# Changing a minibinder against a Leptospira transporter

The target is a transporter from Leptospira, possibly a single domain of it: MNFKLRSFFILFAFSVFVASSIEPKNKTNSPPKVSGYELVSNPSAAFGKTIQISGTVSEILYKGNSIRFLVYFSGKPVALDSDSSSLISNVQVGSYVSVCGFYLKDRELKSNGVPTSMPFILVDSPDCR

The starting minibinder is: SEADEKFVEKVKKFTNEKELIKAVKKRLGKMSKEEKKRLARALIDEFEKEDNGPVLLAIRVVLRALKAQ

Predicted starting complex, target first:
Amino acid sequence: MNFKLRSFFILFAFSVFVASSIEPKNKTNSPPKVSGYELVSNPSAAFGKTIQISGTVSEILYKGNSIRFLVYFSGKPVALDSDSSSLISNVQVGSYVSVCGFYLKDRELKSNGVPTSMPFILVDSPDCR
Amino acid sequence: SEADEKFVEKVKKFTNEKELIKAVKKRLGKMSKEEKKRLARALIDEFEKEDNGPVLLAIRVVLRALKAQ
């Protein structure tokens, strides 16, 4: 699911920017890497983009048929939500993840029990492949 | 669109994931690429208002369908 939207948005944005003479040097099918610092600093600039995000898991909000967990950047959380069986089975606090997903919106979620507004990422690929 | 909003309200009421996926795929089967994008936006707008599991699952299905085109 998520990898299809990611690729589609890249192709769609590329089509829009083809008139802008986009140069495809070093281009692969990987989405642009967006740092968590960039995301938490300017979430509106990430709106509608497929991104690659990496970091250490600080908190698991729930785990069942899906997993929702937080990664911190400069003391600010980002939420990731995945139905990947590998993430559900293997992710724990302290795990390092490098995932690709879609920024949907900001959402108020609890961070250490405190309601906190944070970027919400729908994970497309648990390993960006 | 009014049709998209009615479908979003239907999605929110599903209690069975398998039936929800089936209903979303059936809806998508007659939609153009642009119509699928509009439905995706309507679902995401609803998810912004309310953290609803069925809505999030529907978003995953629509995004997968868009990527397959």

Nothing here is measured in a laboratory: every structure and every outcome is a computed prediction.

## Binder helices 3 and 4

Candidate 1. With p.Leu63Lys, would the binder be predicted to hold the target more firmly than the starting design, which serves as the reference?

Result: No, less firmly. Leu63, in binder helix 4, only grazes target Leu122, and with lysine the binder cannot be placed reliably. A charge may be unwelcome beside this nonpolar patch.

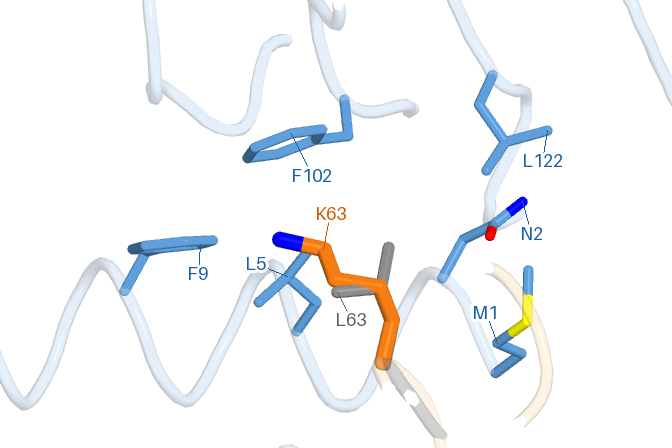
The p.Leu63Lys change near target Phe102 and Leu122, with the old side chain gray, the new one orange and target residues blue. Dashes in these pictures mark polar contacts in a single prediction; the text counts only contacts that most of the models share.

Candidate 2. Which is predicted to bind more strongly, p.Ile59Lys + p.Arg64Tyr or the reference?

Result: The reference. Binder Ile59 brushes target Leu122, while binder Arg64 has no consistent partner. The candidate's binding position is uncertain. Lysine near a nonpolar surface may again be costly, but either change could be responsible.

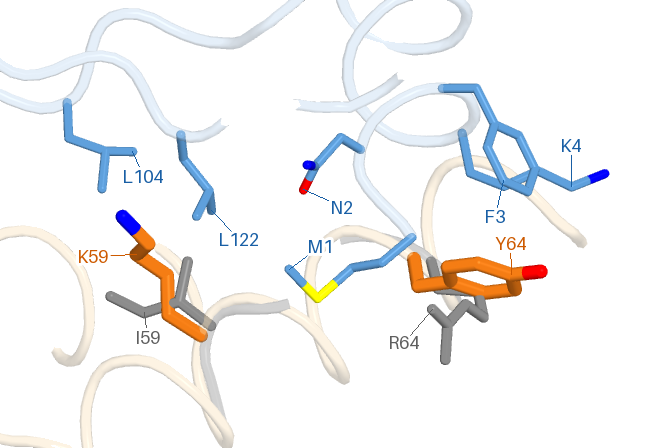
The changes p.Ile59Lys + p.Arg64Tyr, with target Leu104 and Leu122.

Candidate 3. What impact does p.Lys37Ile have on binding strength?

Result: Predicted strength is about the same, and the change is not kept. Neither side chain at this helix 3 position steadily contacts the target. As the binder shifts, its Phe47 backbone hydrogen bond moves from target Arg107 to Lys105. Its Asp51 trades a salt bridge with target Arg68 and packing against Arg107 for salt bridges with Lys105 and Arg107.

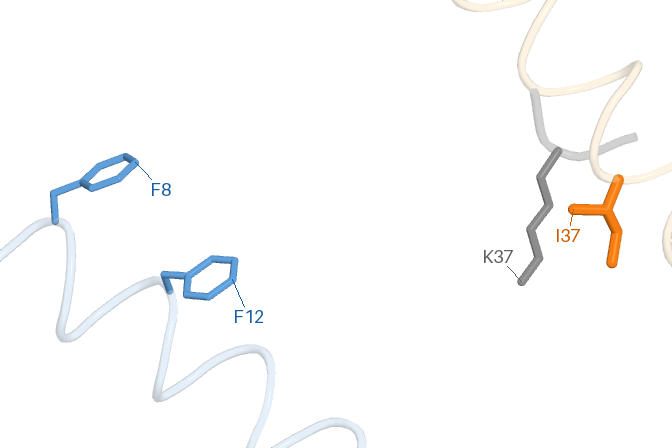
The p.Lys37Ile change, with target Phe8 and Phe12.

Candidate 4. Would p.Ile44Val make the binder better?

Result: Probably not; it is predicted to be worse. Ile44, in binder helix 3, rests against target Leu104, whereas valine only skims target Lys105. The binder shifts, losing its Phe47 hydrogen bond to target Arg107, although its Asp51 gains a salt bridge there. Valine, one carbon smaller, probably fills this hydrophobic site less well.

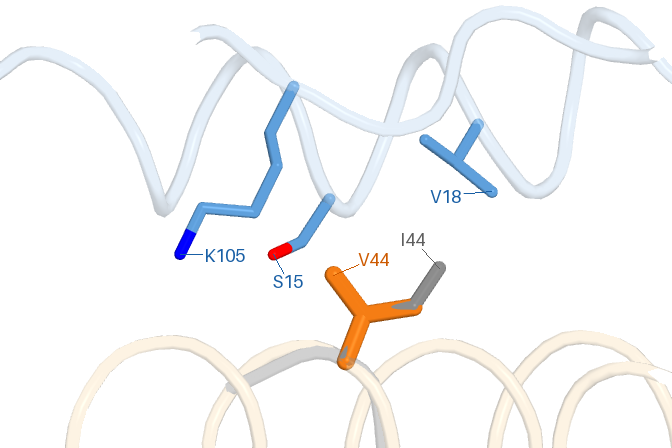
The p.Ile44Val change, with target Ser15, Val18 and Lys105.

Candidate 5. Would swapping the reference for p.Lys37Ile + p.Arg60Tyr improve the design?

Result: No, a setback is predicted. Binder Arg60 forms salt bridges with target Asp81 and Asp83 and lies against Ser82 and Leu122. The candidate has no dependable placement. Since p.Lys37Ile alone is neutral, the likely cause is tyrosine's inability to balance those negative charges.

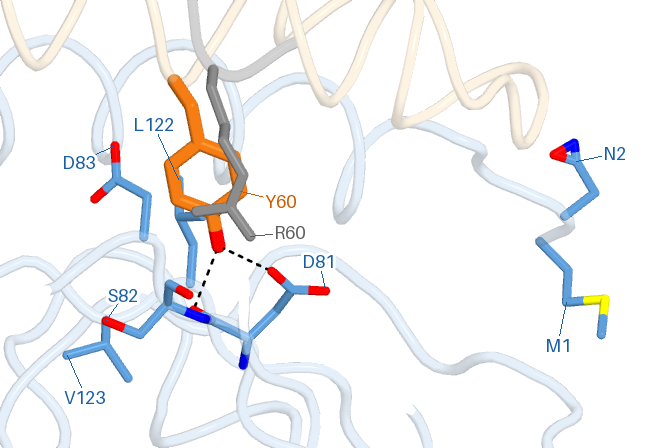
The p.Arg60Tyr change, with target Asp81, Ser82, Asp83 and Leu122.

Candidate 6. How does p.Leu63Thr + p.Lys67Phe compare with the reference?

Result: It is predicted to underperform. Binder Leu63 and Lys67 lightly touch target Leu122 and Asp124, respectively, and no convincing complex emerges once they are replaced. Both polar threonine near leucine and phenylalanine near an acid seem poorer matches, but their effects cannot be separated.

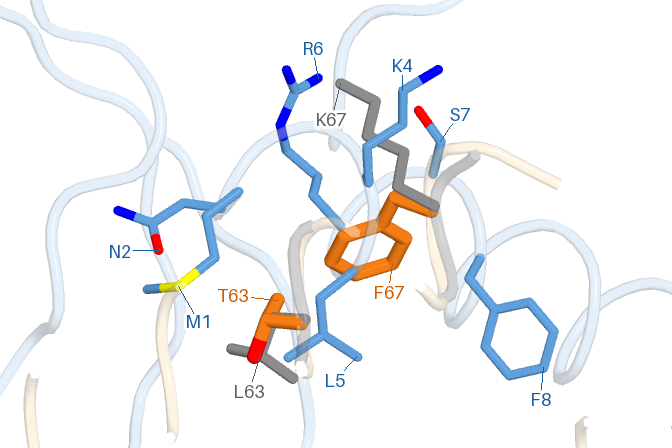
The changes p.Leu63Thr + p.Lys67Phe, with target Lys4, Leu5 and Phe8.

Candidate 7. With p.Lys33Arg, would the binder hold the target more firmly?

Result: No, its predicted hold is weaker. Neither residue at this helix 3 position has a lasting target contact. The binder shifts, and its Asp51 gains a salt bridge with target Arg107. These contacts do not explain the decline.

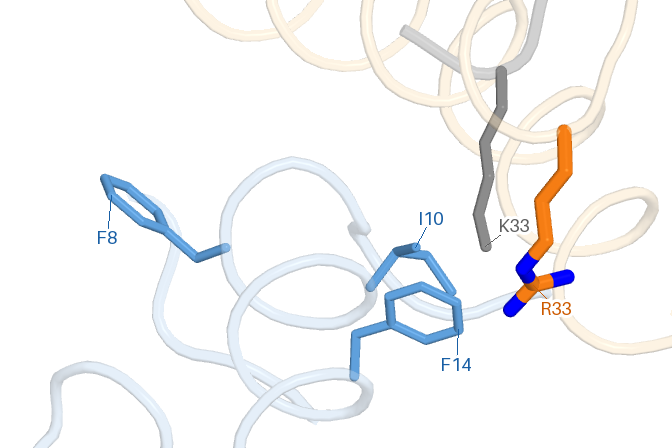
The p.Lys33Arg change, with target Phe8, Ile10 and Phe14.

## Along binder helix 4

Candidate 8. Which binds more strongly in the prediction, p.Leu63Tyr + p.Lys67Glu or the reference, still the starting design?

Result: The reference, by a wide margin. Its light contacts with target Leu122 and Asp124 give way to an uncertain placement. Glutamate could repel target Asp124 and tyrosine could be too bulky, though neither is tested alone.

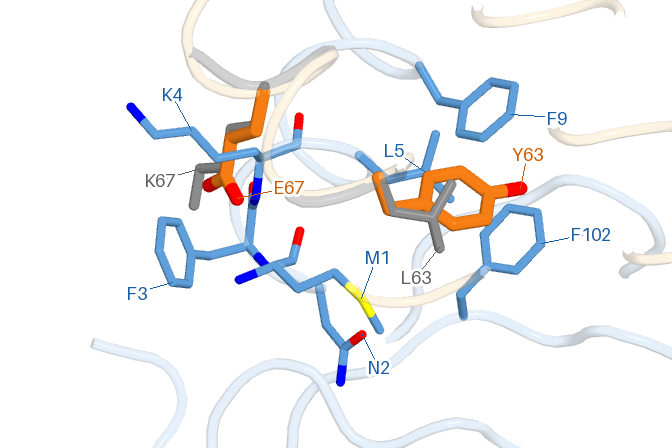
The changes p.Leu63Tyr + p.Lys67Glu, with target Leu5, Phe9 and Phe102.

Candidate 9. What does p.Lys67Gln do to binding strength?

Result: Predicted strength decreases. The binder shifts, yet glutamine grazes target Asp124 much as lysine does. The contacts reveal little, but a positive charge may help near this acid even without a steady salt bridge.

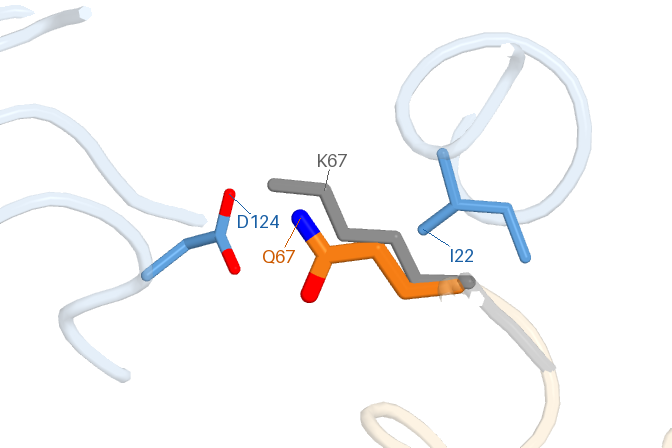
The p.Lys67Gln change, with target Ile22 and Asp124.

Candidate 10. Would p.Leu56Phe + p.Arg64Gln make a better binder?

Result: Probably not; the prediction is far worse. Binder Leu56 nestles against target Asp81, Phe120 and Leu122, while binder Arg64 has no regular partner. The candidate cannot be positioned with confidence. A rigid ring may crowd leucine's site, although the glutamine could also contribute.

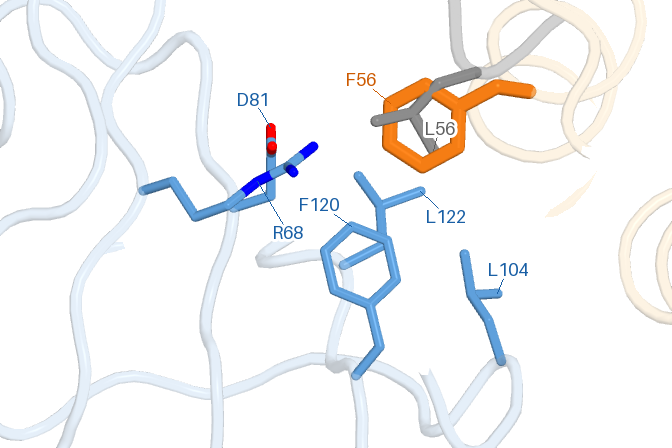
The p.Leu56Phe change, with target Asp81, Phe120 and Leu122.

Candidate 11. Would replacing the reference with p.Leu63Val + p.Lys67Arg be an improvement?

Result: No, it is a predicted setback. Previously light contacts become closer ones: valine packs against target Phe102, and arginine forms a salt bridge with target Asp124. The shifted binder also gains hydrogen bonds to target Lys105 and Asp81 and a salt bridge with Arg107. The decline is unexplained, a reminder that added contacts need not mean a better design.

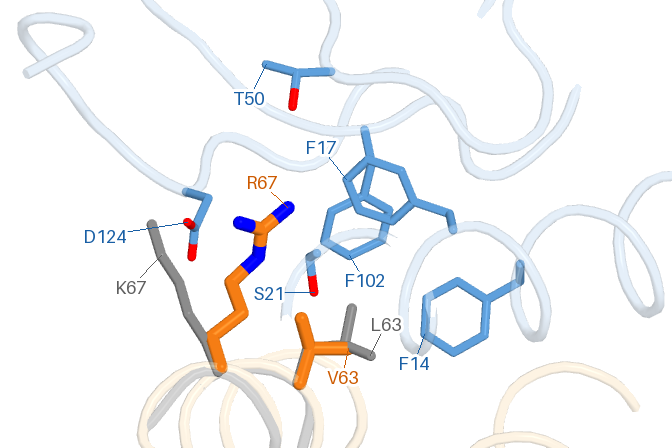
The changes p.Leu63Val + p.Lys67Arg, with target Phe102 and Asp124.

Candidate 12. How does p.Glu17Asp + p.Leu63Tyr fare against the reference?

Result: It is expected to underperform. Position 17, in binder helix 2, makes no steady target contact either way, and tyrosine loses leucine's light touch on target Leu122. The binder shifts, exchanging a hydrogen bond and some packing at target Arg107 for a salt bridge. Both candidates carrying Tyr63 decline, which casts suspicion on it without isolating it.

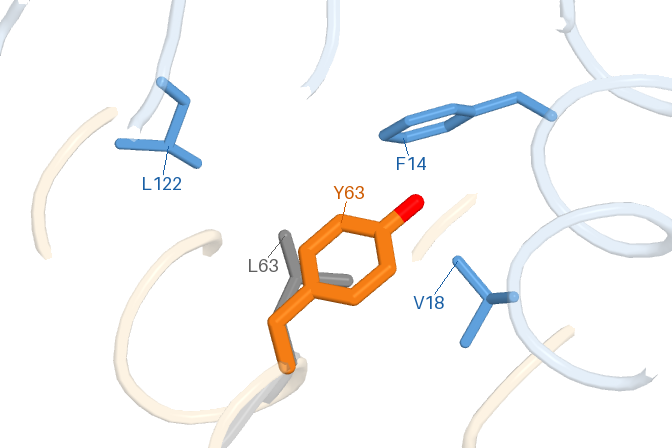
The p.Leu63Tyr change, with target Phe14, Val18 and Leu122.

## The binder's loop and its flanking helices

Candidate 13. With p.Asp51Leu, would the binder grip the target more firmly?

Result: No, far less firmly in the prediction. Asp51, in the binder loop between helices 3 and 4, forms a salt bridge with target Arg68 and leans against Arg107. With leucine, no reliable binding arrangement is found. This basic patch appears to need a negatively charged partner.

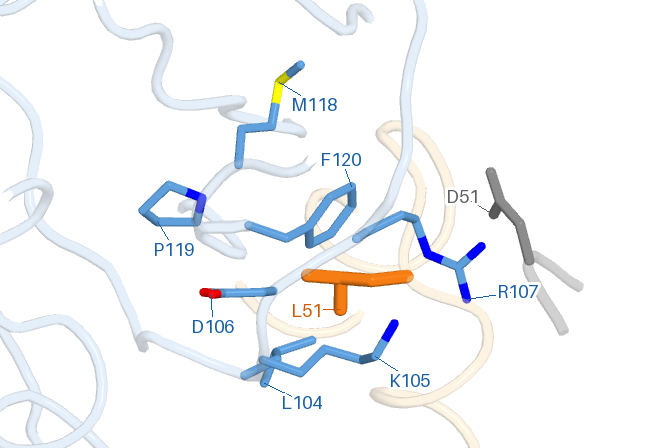
The p.Asp51Leu change, with target Lys105, Arg107 and Phe120.

Candidate 14. Which is expected to bind more strongly, p.Arg60Asn + p.Lys67Asp or the reference?

Result: The reference, by far. The candidate's position on the target is unresolved. Short, neutral asparagine cannot reproduce the salt bridges to target Asp81 and Asp83, and the new aspartate may repel target Asp124. Either change, or both, could spoil the charge match.

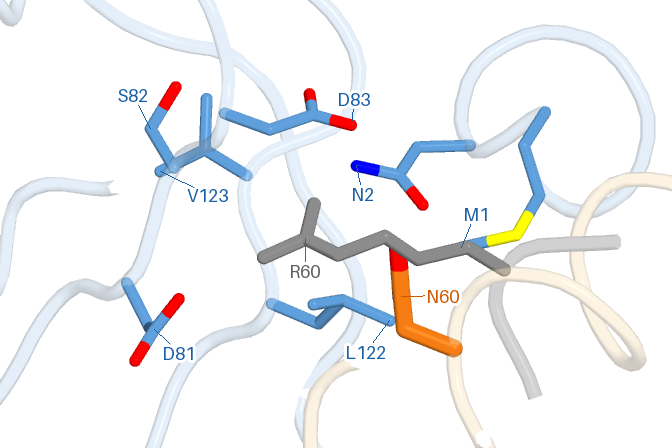
The p.Arg60Asn change, with target Asp81, Ser82 and Asp83.

Candidate 15. What is the impact of p.Arg64Tyr alone on binding strength?

Result: Computed strength decreases. Unlike the unpartnered arginine, tyrosine hydrogen-bonds to target Asp83 and rests on Asp124. The binder shifts, however, losing its Phe47 hydrogen bond and Glu48 packing, while its Asp51 switches from target Arg68 to Lys105 and Arg107. Losing positive charge near the target's acids may outweigh the new contacts.

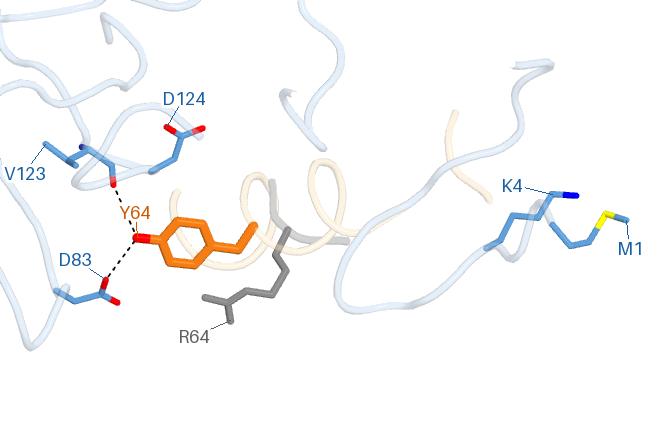
The p.Arg64Tyr change, with target Asp83, Val123 and Asp124.

Candidate 16. Would p.Ile44Thr + p.Arg60Lys make the binder better?

Result: Probably not; it is predicted to be much worse, and its placement is unreliable. Threonine is smaller and more polar than the isoleucine that meets target Leu104. Lysine keeps the charge but lacks the broad guanidinium group with which arginine engages target Asp81 and Asp83. Either loss could matter.

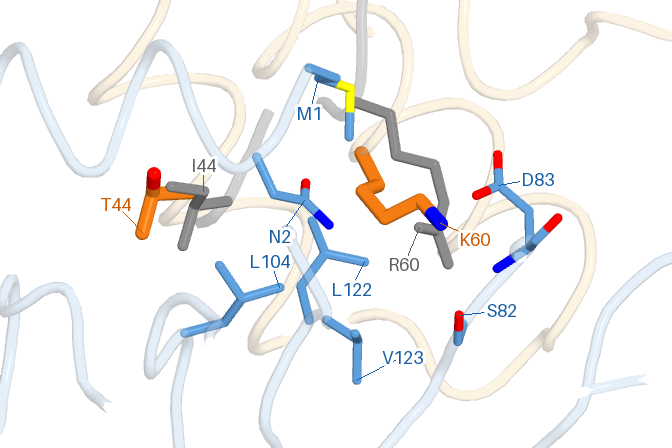
The changes p.Ile44Thr + p.Arg60Lys, with target Asp83, Leu104 and Leu122.

Candidate 17. Would exchanging the reference for p.Leu56Tyr improve the design?

Result: No, a large setback is predicted. Leucine fits against target Asp81, Phe120 and Leu122, whereas tyrosine leaves the binder without a well-defined position. Together with the Leu56 change in candidate 10, this suggests that the site has little room for an aromatic ring.

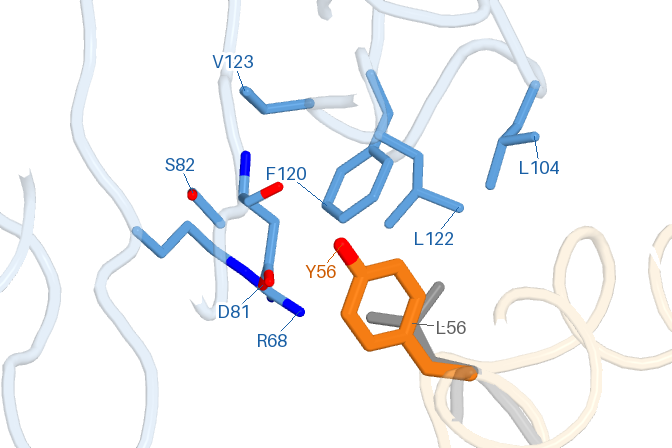
The p.Leu56Tyr change, with target Asp81, Phe120 and Leu122.

## Along binder helix 3

Candidate 18. How does p.Glu34Ala + p.Glu48Arg compare with the reference?

Result: It is predicted to outperform the starting design by a large margin and becomes the reference. Binder position 34 has no steady target contact before or after. Binder Glu48 rests against target Lys105; arginine keeps that contact, reaches the target's Phe47 and hydrogen-bonds to the backbone of target Leu104.

The binder also shifts: its own Phe47 moves its backbone hydrogen bond from target Arg107 to Lys105, and its Asp51 leaves target Arg68 for Lys105 and Arg107. Those exchanges also occur in candidate 3 without benefit. Arginine's reach and hydrogen-bond donors are therefore a plausible explanation, but neither change is tested alone.

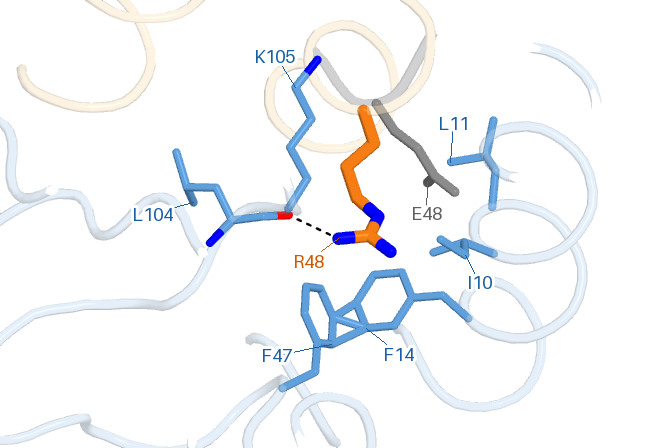
The p.Glu48Arg change, with target Phe47, Leu104 and Lys105.

Candidate 19. With p.Lys37Val added to this reference, would the binder hold the target more firmly?

Result: Yes, it is predicted to hold more firmly, and the change is kept. Binder Lys37 now brushes target Glu23, whereas valine packs against Ala19 in a target helix. Binder Lys33 gains a salt bridge with target Glu23, and binder Arg41 and Ile44 settle against target Phe14.

A compact nonpolar side chain may let the two helices fit together more closely. The similar isoleucine is neutral in candidate 3, so the benefit may depend on valine's smaller size or on the binder's altered position.

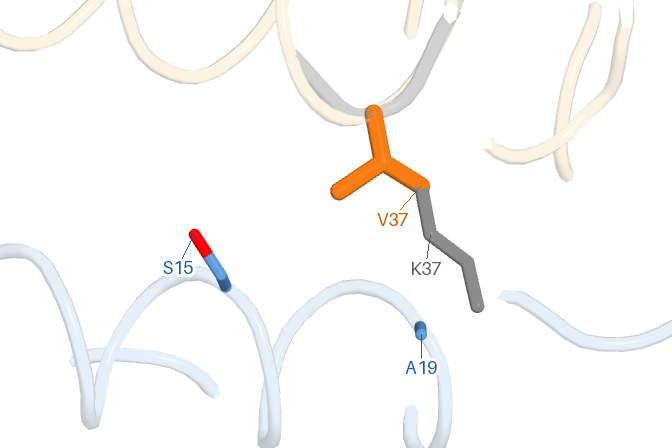
The p.Lys37Val change, with target Ser15 and Ala19.

## The whole interface

The best design is candidate 19, carrying p.Glu34Ala + p.Lys37Val + p.Glu48Arg. It is predicted to be far better than the start, and its interface is modelled with confidence.

Its sequence is: SEADEKFVEKVKKFTNEKELIKAVKKRLGKMSKAEKVRLARALIDEFRKEDNGPVLLAIRVVLRALKAQ

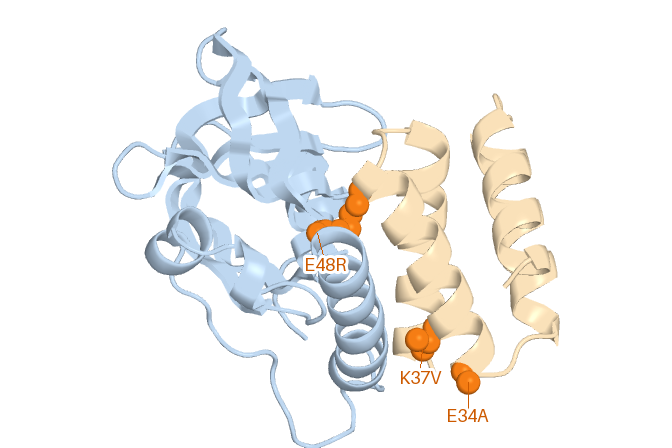
The final complex, with the target pale blue, the binder pale orange and the side chains of p.Glu34Ala + p.Lys37Val + p.Glu48Arg as orange spheres.

The predictions favor a closely fitted hydrophobic center. Binder Ile44 meets target Phe14, Phe47, Phe102 and Leu104, and binder Phe47 covers target Leu104 and Phe120. Binder Leu56 sits against target Phe120 and Leu122, with binder Ile59 also on Leu122. Nonpolar side chains suit the target's helical surface too: binder Val37 meets target Ala19, and binder Leu63 and Leu66 meet target Ile22.

Around that center, the predictions favor complementary charges. Binder Asp51 pairs with target Lys105 and Arg107, while binder Arg60 engages target Asp81 and Asp83. Binder Arg64, Lys67 and Lys33 pair with target Asp83, Asp124 and Glu23, respectively. At binder position 48, they favor a long arginine that reaches the backbone of target Leu104, at least in company with binder Ala34.

The binder changes they most clearly disfavor are an aromatic ring at 56, a smaller side chain at 44, loss of the acid at 51, and loss of positive charge at 64 or 67. Every candidate that replaces binder Arg60 or Leu63 also fares worse. Even exchanges between lysine and arginine appear only in poorer candidates, so the predictions seem to favor a particular shape as well as a matching charge.